Researcher: The target is a glyoxalase from Alphaproteobacteria: MKLTLHHVNLATDRVGEMAVFYRDVLGLEVPECDVPVLEKERGYSGDVAFVTDGRIQTHLARRDPQAGFRAGQIVNPVASGHIAYRTDDIATFRAHLEAQGIPYSDWGNRAVAGWHQIFFYDPDDNVIEVHQKADGAP

The starting binder is an 81-residue minibinder: GASELIKSIMLANGISEEDADFIIEILQNHPMVPLNSEALFAVLRTILLSAGYSREQADRIVEQVRERASPNFYEEFLRER

Modelled complex:
Amino acid sequence: MKLTLHHVNLATDRVGEMAVFYRDVLGLEVPECDVPVLEKERGYSGDVAFVTDGRIQTHLARRDPQAGFRAGQIVNPVASGHIAYRTDDIATFRAHLEAQGIPYSDWGNRAVAGWHQIFFYDPDDNVIEVHQKADGAP
Amino acid sequence: GASELIKSIMLANGISEEDADFIIEILQNHPMVPLNSEALFAVLRTILLSAGYSREQADRIVEQVRERASPNFYEEFLRER
Repeated sequence: MKLTLHHVNLATDRVGEMAVFYRDVLGLEVPECDVPVLEKERGYSGDVAFVTDGRIQTHLARRDPQAGFRAGQIVNPVASGHIAYRTDDIATFRAHLEAQGIPYSDWGNRAVAGWHQIFFYDPDDNVIEVHQKADGAP
Repeated sequence: GASELIKSIMLANGISEEDADFIIEILQNHPMVPLNSEALFAVLRTILLSAGYSREQADRIVEQVRERASPNFYEEFLRER
């Protein structure tokens, strides 16, 4: 299992204003491809705006202090945002977290169609996502 | 029992009764909890953060559960599942 940085998630109460700021001030663009497809009825229904520098995406996500918890998950990925890595072997990564005694939320594809997402905390309680994308999914 | 001890400590530390009941349910069903007692405490802390409670509240609750737990607390909790 190899990890590559995929996106940064910033939780915000002002998704539209943030999107404008990242485009107009930072010069980031709306992605032309590889735009994640959100599943809004299965635990998190907030708006997300996507921008990119061509290599890494920034996800500007509506803050929801109880996302995950209402669905019985133990990590909230949109209270304070998170950093996200992509892997080619999510099952091995999940087993590694268990072997290390690190609690995680396994969201499966409940937030992003075609992804298998796992969320967990680092030692300072920053949220980390690791996900695997199905072939052909954006 | 063991879950009642956890609940009483949560209530004493500012957790709403509705949230405390749901946290117990999540804890009882989490697949890492049967691995060992440290996994139980780690999952409990993590749920409290996910529910929106402060790090200070979560750490205080876990500490108080550790302090008040009997020697057979963990085995008792697993029997309640």

Where do they meet?

Modeller: Mostly on target loops. The binder's helix 2 lies against target F69 and G72, and the following loop reaches I74 and the stretch from E98 to Y104. Helix 3 spans F69, I74, P103, Y121 and D125, and helix 4 also meets D125. Residues numbered below 60 here are the binder's; the rest are the target's. All structures and binding effects are computed, with nothing measured. Each round modifies the best design so far, called the reference.

Researcher: Are A42G, V43T and A51L together good or bad news for binding?

Modeller: Bad news: predicted binding suffers. A42 and V43 rest on target P103, while A51 touches F69 and hydrogen-bonds to Q66 through its backbone. The variant has no reliable pose, so lost hydrophobic packing or crowding by leucine are only guesses.

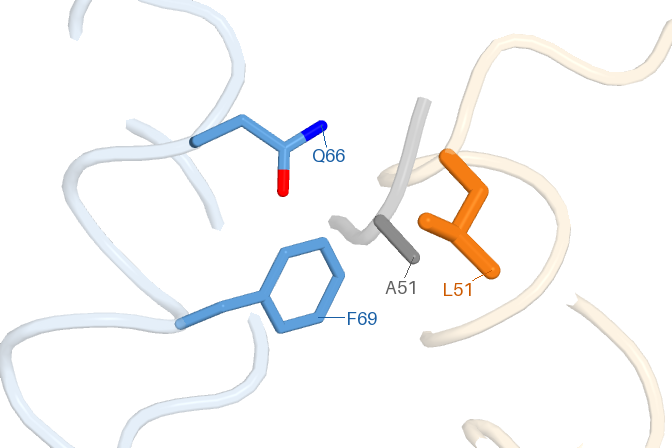
A51L beside target Q66 and F69, with the old side chain gray, the new one orange and target residues blue. Here and below, any dashes link polar atoms that lie close in one sampled model; the discussion ignores those that don't recur across predictions.

Researcher: Where does the I26F, T46Y, A51Y variant stand against the reference?

Modeller: Far behind, as modelled. I26, T46 and A51 fit against target F69, G72, I74, P103 and Y121. Aromatic rings may be too bulky here, though no trustworthy pose emerges to show it.

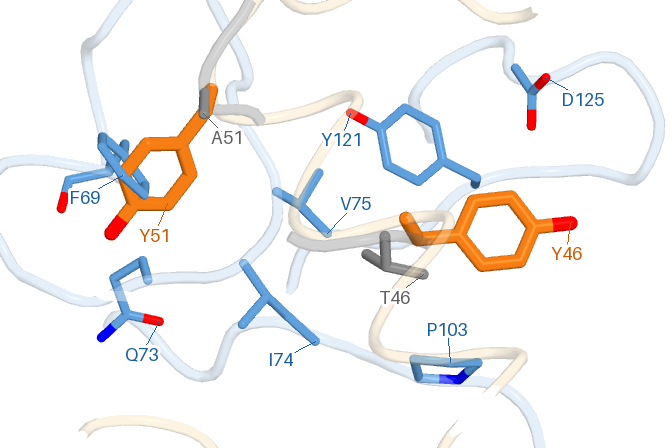
T46Y and A51Y laid onto the earlier pose, near target F69, I74 and Y121.

Researcher: Consider F22A, T46A and S50G. Do they raise, lower or preserve binding?

Modeller: They lower it, by prediction. A22 keeps target F69 but loses R70 and G72, and A46 loses P103. G50 gives up serine's hydrogen bond to the Q73 backbone and its packing on I74 and V75. New hydrogen bonds to N76, Y121 and Q66 apparently cannot offset the thinner packing.

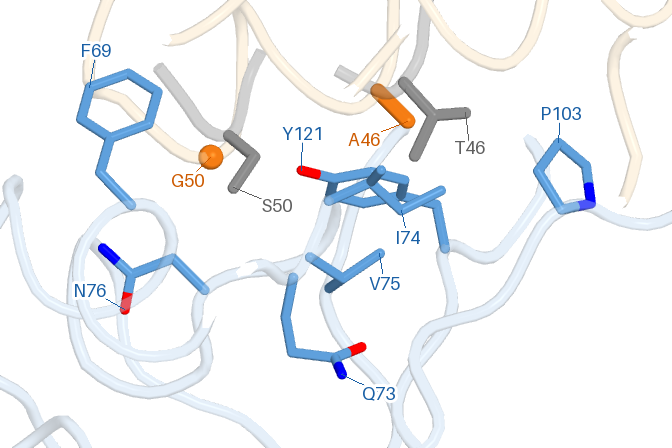
S50G and T46A near target Q73, I74, N76 and Y121.

Researcher: Do H30R, A42L and R55L improve or spoil binding?

Modeller: They are expected to spoil it. In the reference, H30 touches target I74, A42 touches P103, and R55 forms a salt bridge with D125. Leucine cannot pair with that carboxylate, but the variant's placement is too uncertain to blame any one change.

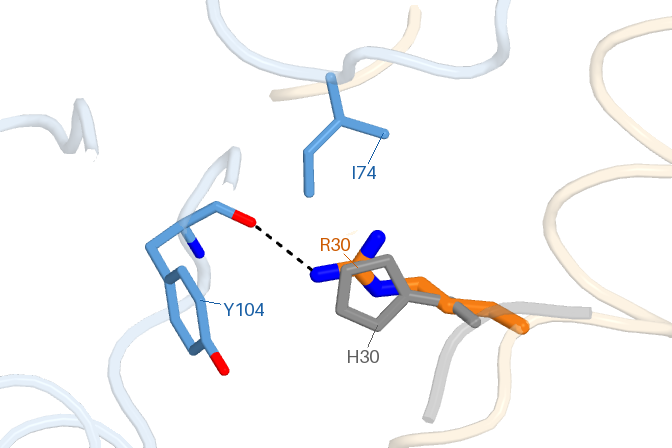
H30R beside target I74 and Y104.

Researcher: Does the F22R, I26M, M32A variant bind more tightly or more loosely?

Modeller: More loosely, in the model. R22 hydrogen-bonds to the target backbone at F69 and R70, and M26 extends its reach to Q73 and I74. However, A32 abandons methionine's patch from E98 to Y104, I47 loses F69, and S50 loses V75. Those losses may outweigh the gains.

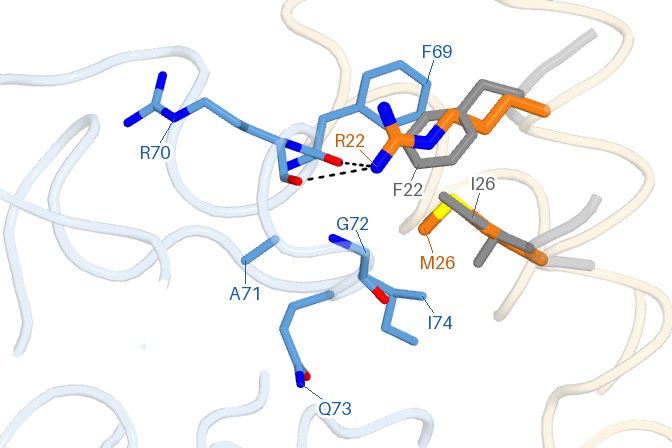
I26M and F22R along target F69 to I74.

Researcher: Which way does affinity move with I26S, V43M and I47V?

Modeller: Sharply downward, the prediction says. I26 and I47 both lie against target F69, I47 also meets I74, and V43 meets P103. Shrinking both isoleucines plausibly strips away hydrophobic cover, though there is no dependable pose to check.

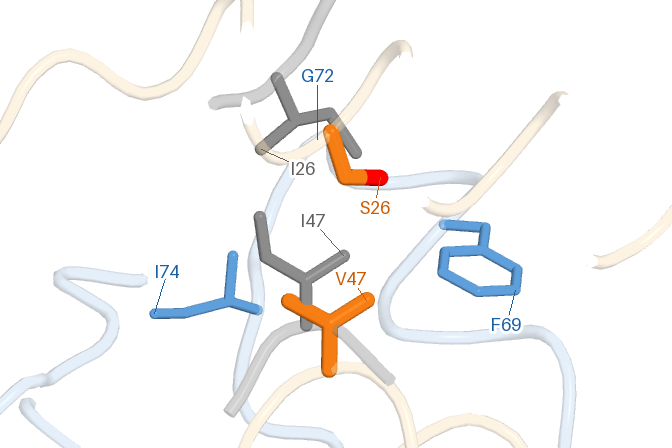
I47V and I26S around target F69, G72 and I74.

Researcher: Is F22Q good or bad news?

Modeller: Good news: predicted binding rises, and this becomes the reference. Phenylalanine lies across target F69, R70 and G72. Glutamine keeps only F69 but hydrogen-bonds to its backbone, while H30 gains a bond to the Y104 backbone. An amide seems well suited to this loop's available backbone groups.

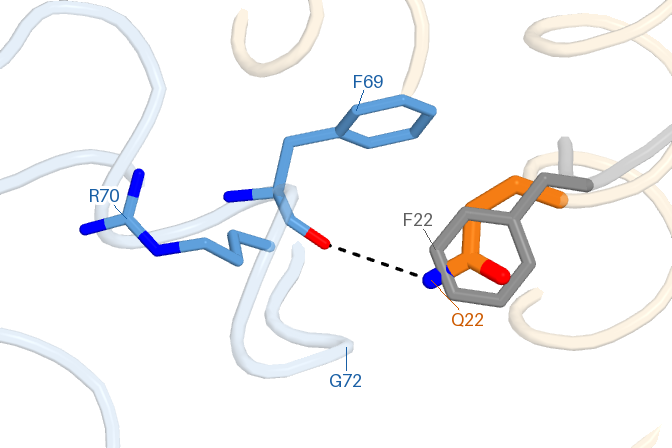
F22Q beside target F69, R70 and G72.

Researcher: Where does H30Y stand against that reference?

Modeller: Behind it in predicted binding, so it is set aside. Tyrosine keeps histidine's contact with target I74 and its bond to the Y104 backbone. Nearby M32 loses G101, I102 and P103, perhaps displaced by the larger ring.

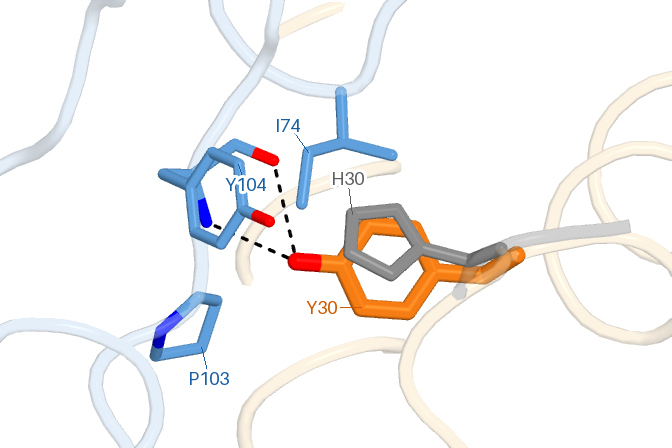
H30Y near target I74, P103 and Y104.

Researcher: Consider H30Y with L35P and T46N. Do they raise, lower or preserve binding?

Modeller: They raise it in the model, and all three carry forward. N46 keeps target I74 and Y121 but releases P103. L35 only grazes E98, and P35 makes no lasting contact. M32 loses the same contacts as last round, so that loss need not be decisive. Since H30Y alone hurts, the benefit presumably involves P35, N46 or the combination.

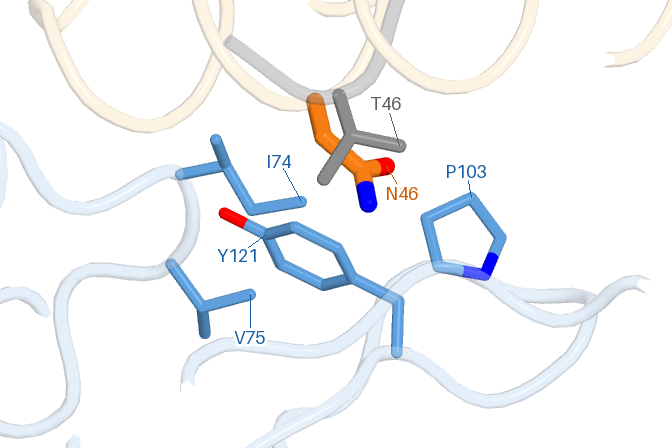
T46N among target I74, V75, P103 and Y121.

Researcher: Do I26V, Y30F and A51F improve or spoil binding?

Modeller: They spoil predicted binding badly, leaving no credible pose. Valine shortens a side chain covering target F69, and F30 lacks tyrosine's hydroxyl near Y104. F51 puts a ring where alanine meets F69, and crowding there would fit the earlier leucine and tyrosine variants, though none isolates it.

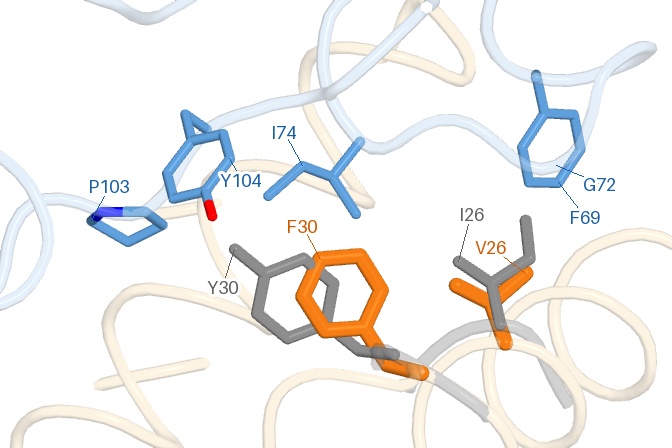
Y30F and I26V laid onto the earlier pose, near target F69, I74 and Y104.

Researcher: Does the I23V, A42M, R55N variant bind more tightly or more loosely?

Modeller: More tightly, as computed, making it the reference. V23 retains target F69, and M42 settles against P103, which alanine now hardly reaches. N55 trades arginine's D125 salt bridge and D124 backbone bond for a hydrogen bond to D125. Better cover of the proline may help, but the credit cannot be divided.

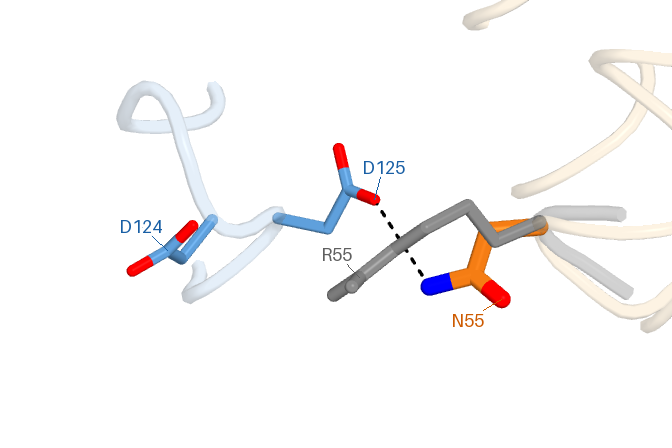
R55N beside target D124 and D125.

Researcher: Which way does affinity move with D19R?

Modeller: Downward, by prediction. Both side chains touch target F69, but with arginine, Q22 loses its bond to the F69 backbone and I47 loses its F69 contact. Although V43 gains I74, the long, positive side chain seems to unsettle the fit around F69.

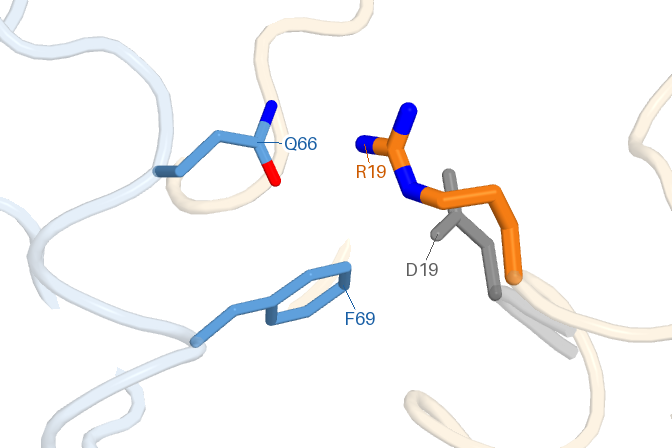
D19R near target Q66 and F69.

Researcher: Are D19P, L49Y and N55I good or bad news?

Modeller: Very bad news for modelled binding. P19 scarcely reaches target F69 and may distort helix 2. Y49 keeps leucine's partners, Y121 and D125, but I55 presses on D125 without asparagine's hydrogen bond. S50 also loses its Q73 bond and I74 contact, so several losses could contribute.

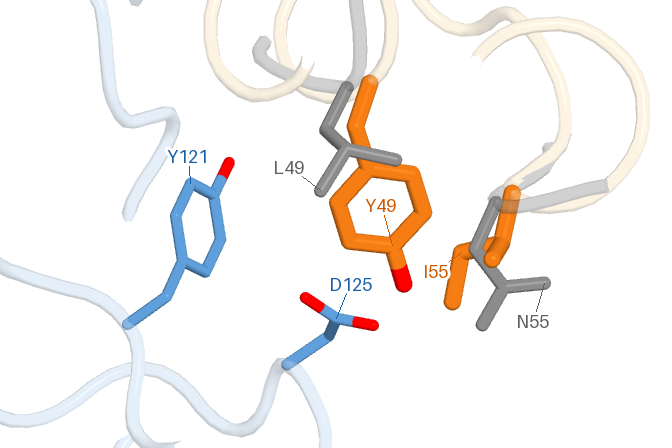
L49Y and N55I beside target Y121 and D125.

Researcher: Where does N46T stand against the reference?

Modeller: Far behind, in the prediction. Both residues touch target I74 and Y121, and S50 even gains a bond to the F69 backbone, so the contacts don't explain the drop. This reversal does show that the model strongly prefers asparagine in the current design.

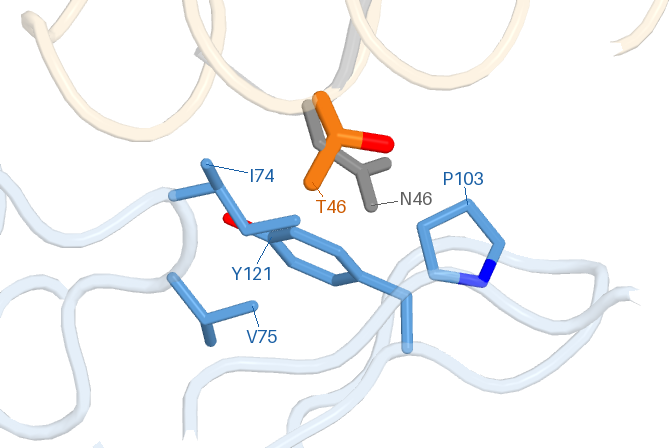
N46T among target I74, V75, P103 and Y121.

Researcher: Consider Q22H, N46D and S50I. Do they raise, lower or preserve binding?

Modeller: They lower predicted binding greatly, and the pose is unresolved. Q22 and S50 bond to the target backbone at F69 and Q73, and isoleucine has no hydroxyl to replace serine's. Aspartate would also put a charge beside I74 and Y121. Any of these might be costly.

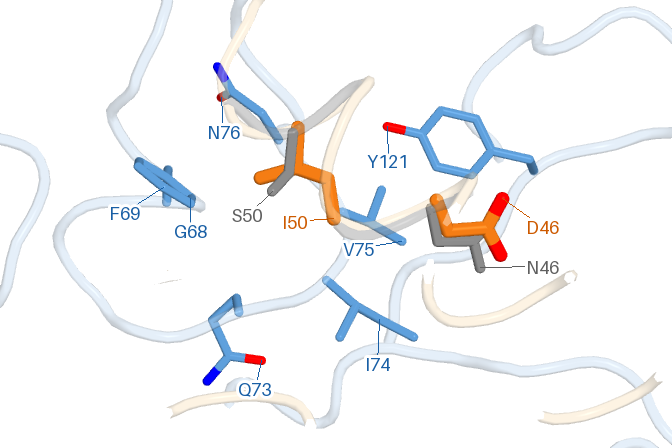
S50I and N46D laid onto the earlier pose, near target Q73, I74 and Y121.

Researcher: Do I26L, V43W and S50D improve or spoil binding?

Modeller: They are predicted to spoil it severely. L26 adds target Q73, W43 adds I74, and D50 swaps serine's contacts for N76, A79 and Y121. Meanwhile Q22 loses its F69 bond, N46 loses I74, and L49 loses Y121. The new contacts appear to come at the expense of a better arrangement.

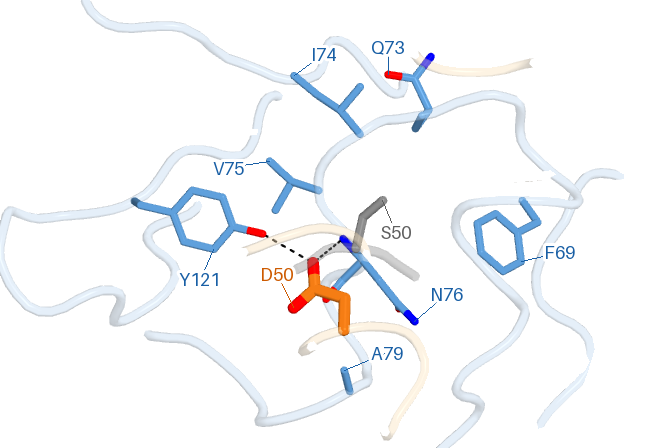
S50D near target Q73, N76, A79 and Y121.

Researcher: Does L49M bind more tightly or more loosely?

Modeller: Neither; it is expected to bind about as well, and leucine stays. Methionine lies against target Y121 and D125 just as leucine does, consistent with their similar size and hydrophobicity.

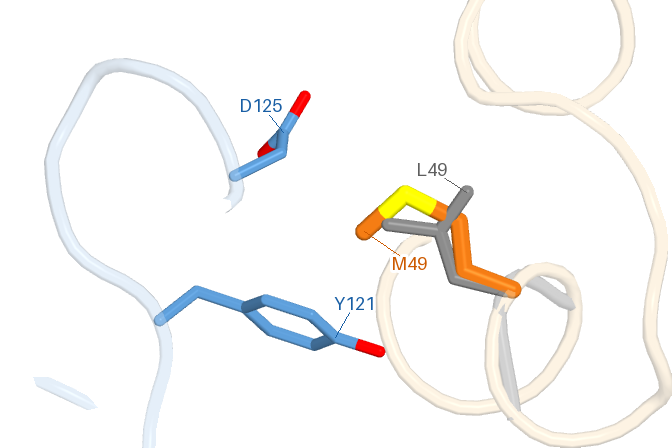
L49M beside target Y121 and D125.

Researcher: Which design is best overall?

Modeller: The one carrying F22Q, I23V, H30Y, L35P, A42M, T46N and R55N, with a confidently modelled interface and far better predicted binding than the start: GASELIKSIMLANGISEEDADQVIEILQNYPMVPPNSEALFMVLRNILLSAGYSNEQADRIVEQVRERASPNFYEEFLRER

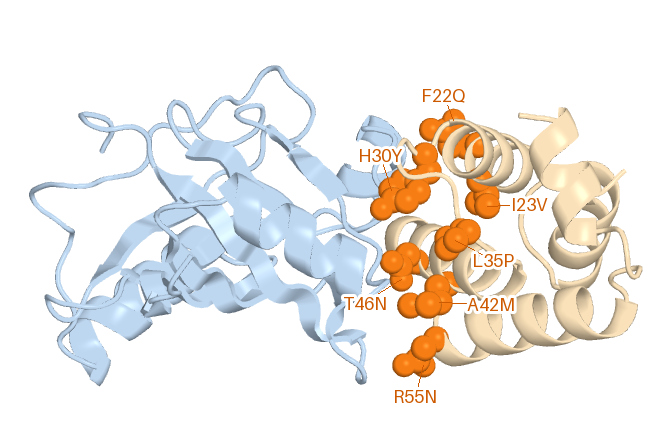
The final complex, target pale blue and binder pale orange, with changed side chains as orange spheres.

Researcher: What does this target want from a binder?

Modeller: The predictions favor hydrophobic cover of target F69 and I74, supplied by V23, I26, I47 and a small A51, with M42 and V43 on P103. They favor polar partners for the target backbone: Q22 for F69, S50 for Q73 and Y30 for Y104, though that tyrosine succeeds only alongside other changes. Against Y121, position 46 prefers asparagine to threonine, while 49 accepts leucine or methionine. D125 pairs with R45 and N55.

They argue against arginine at 19 and, less certainly because the changes come in groups, against enlarging 51, shrinking 26 or 47, replacing S50, or making 55 hydrophobic.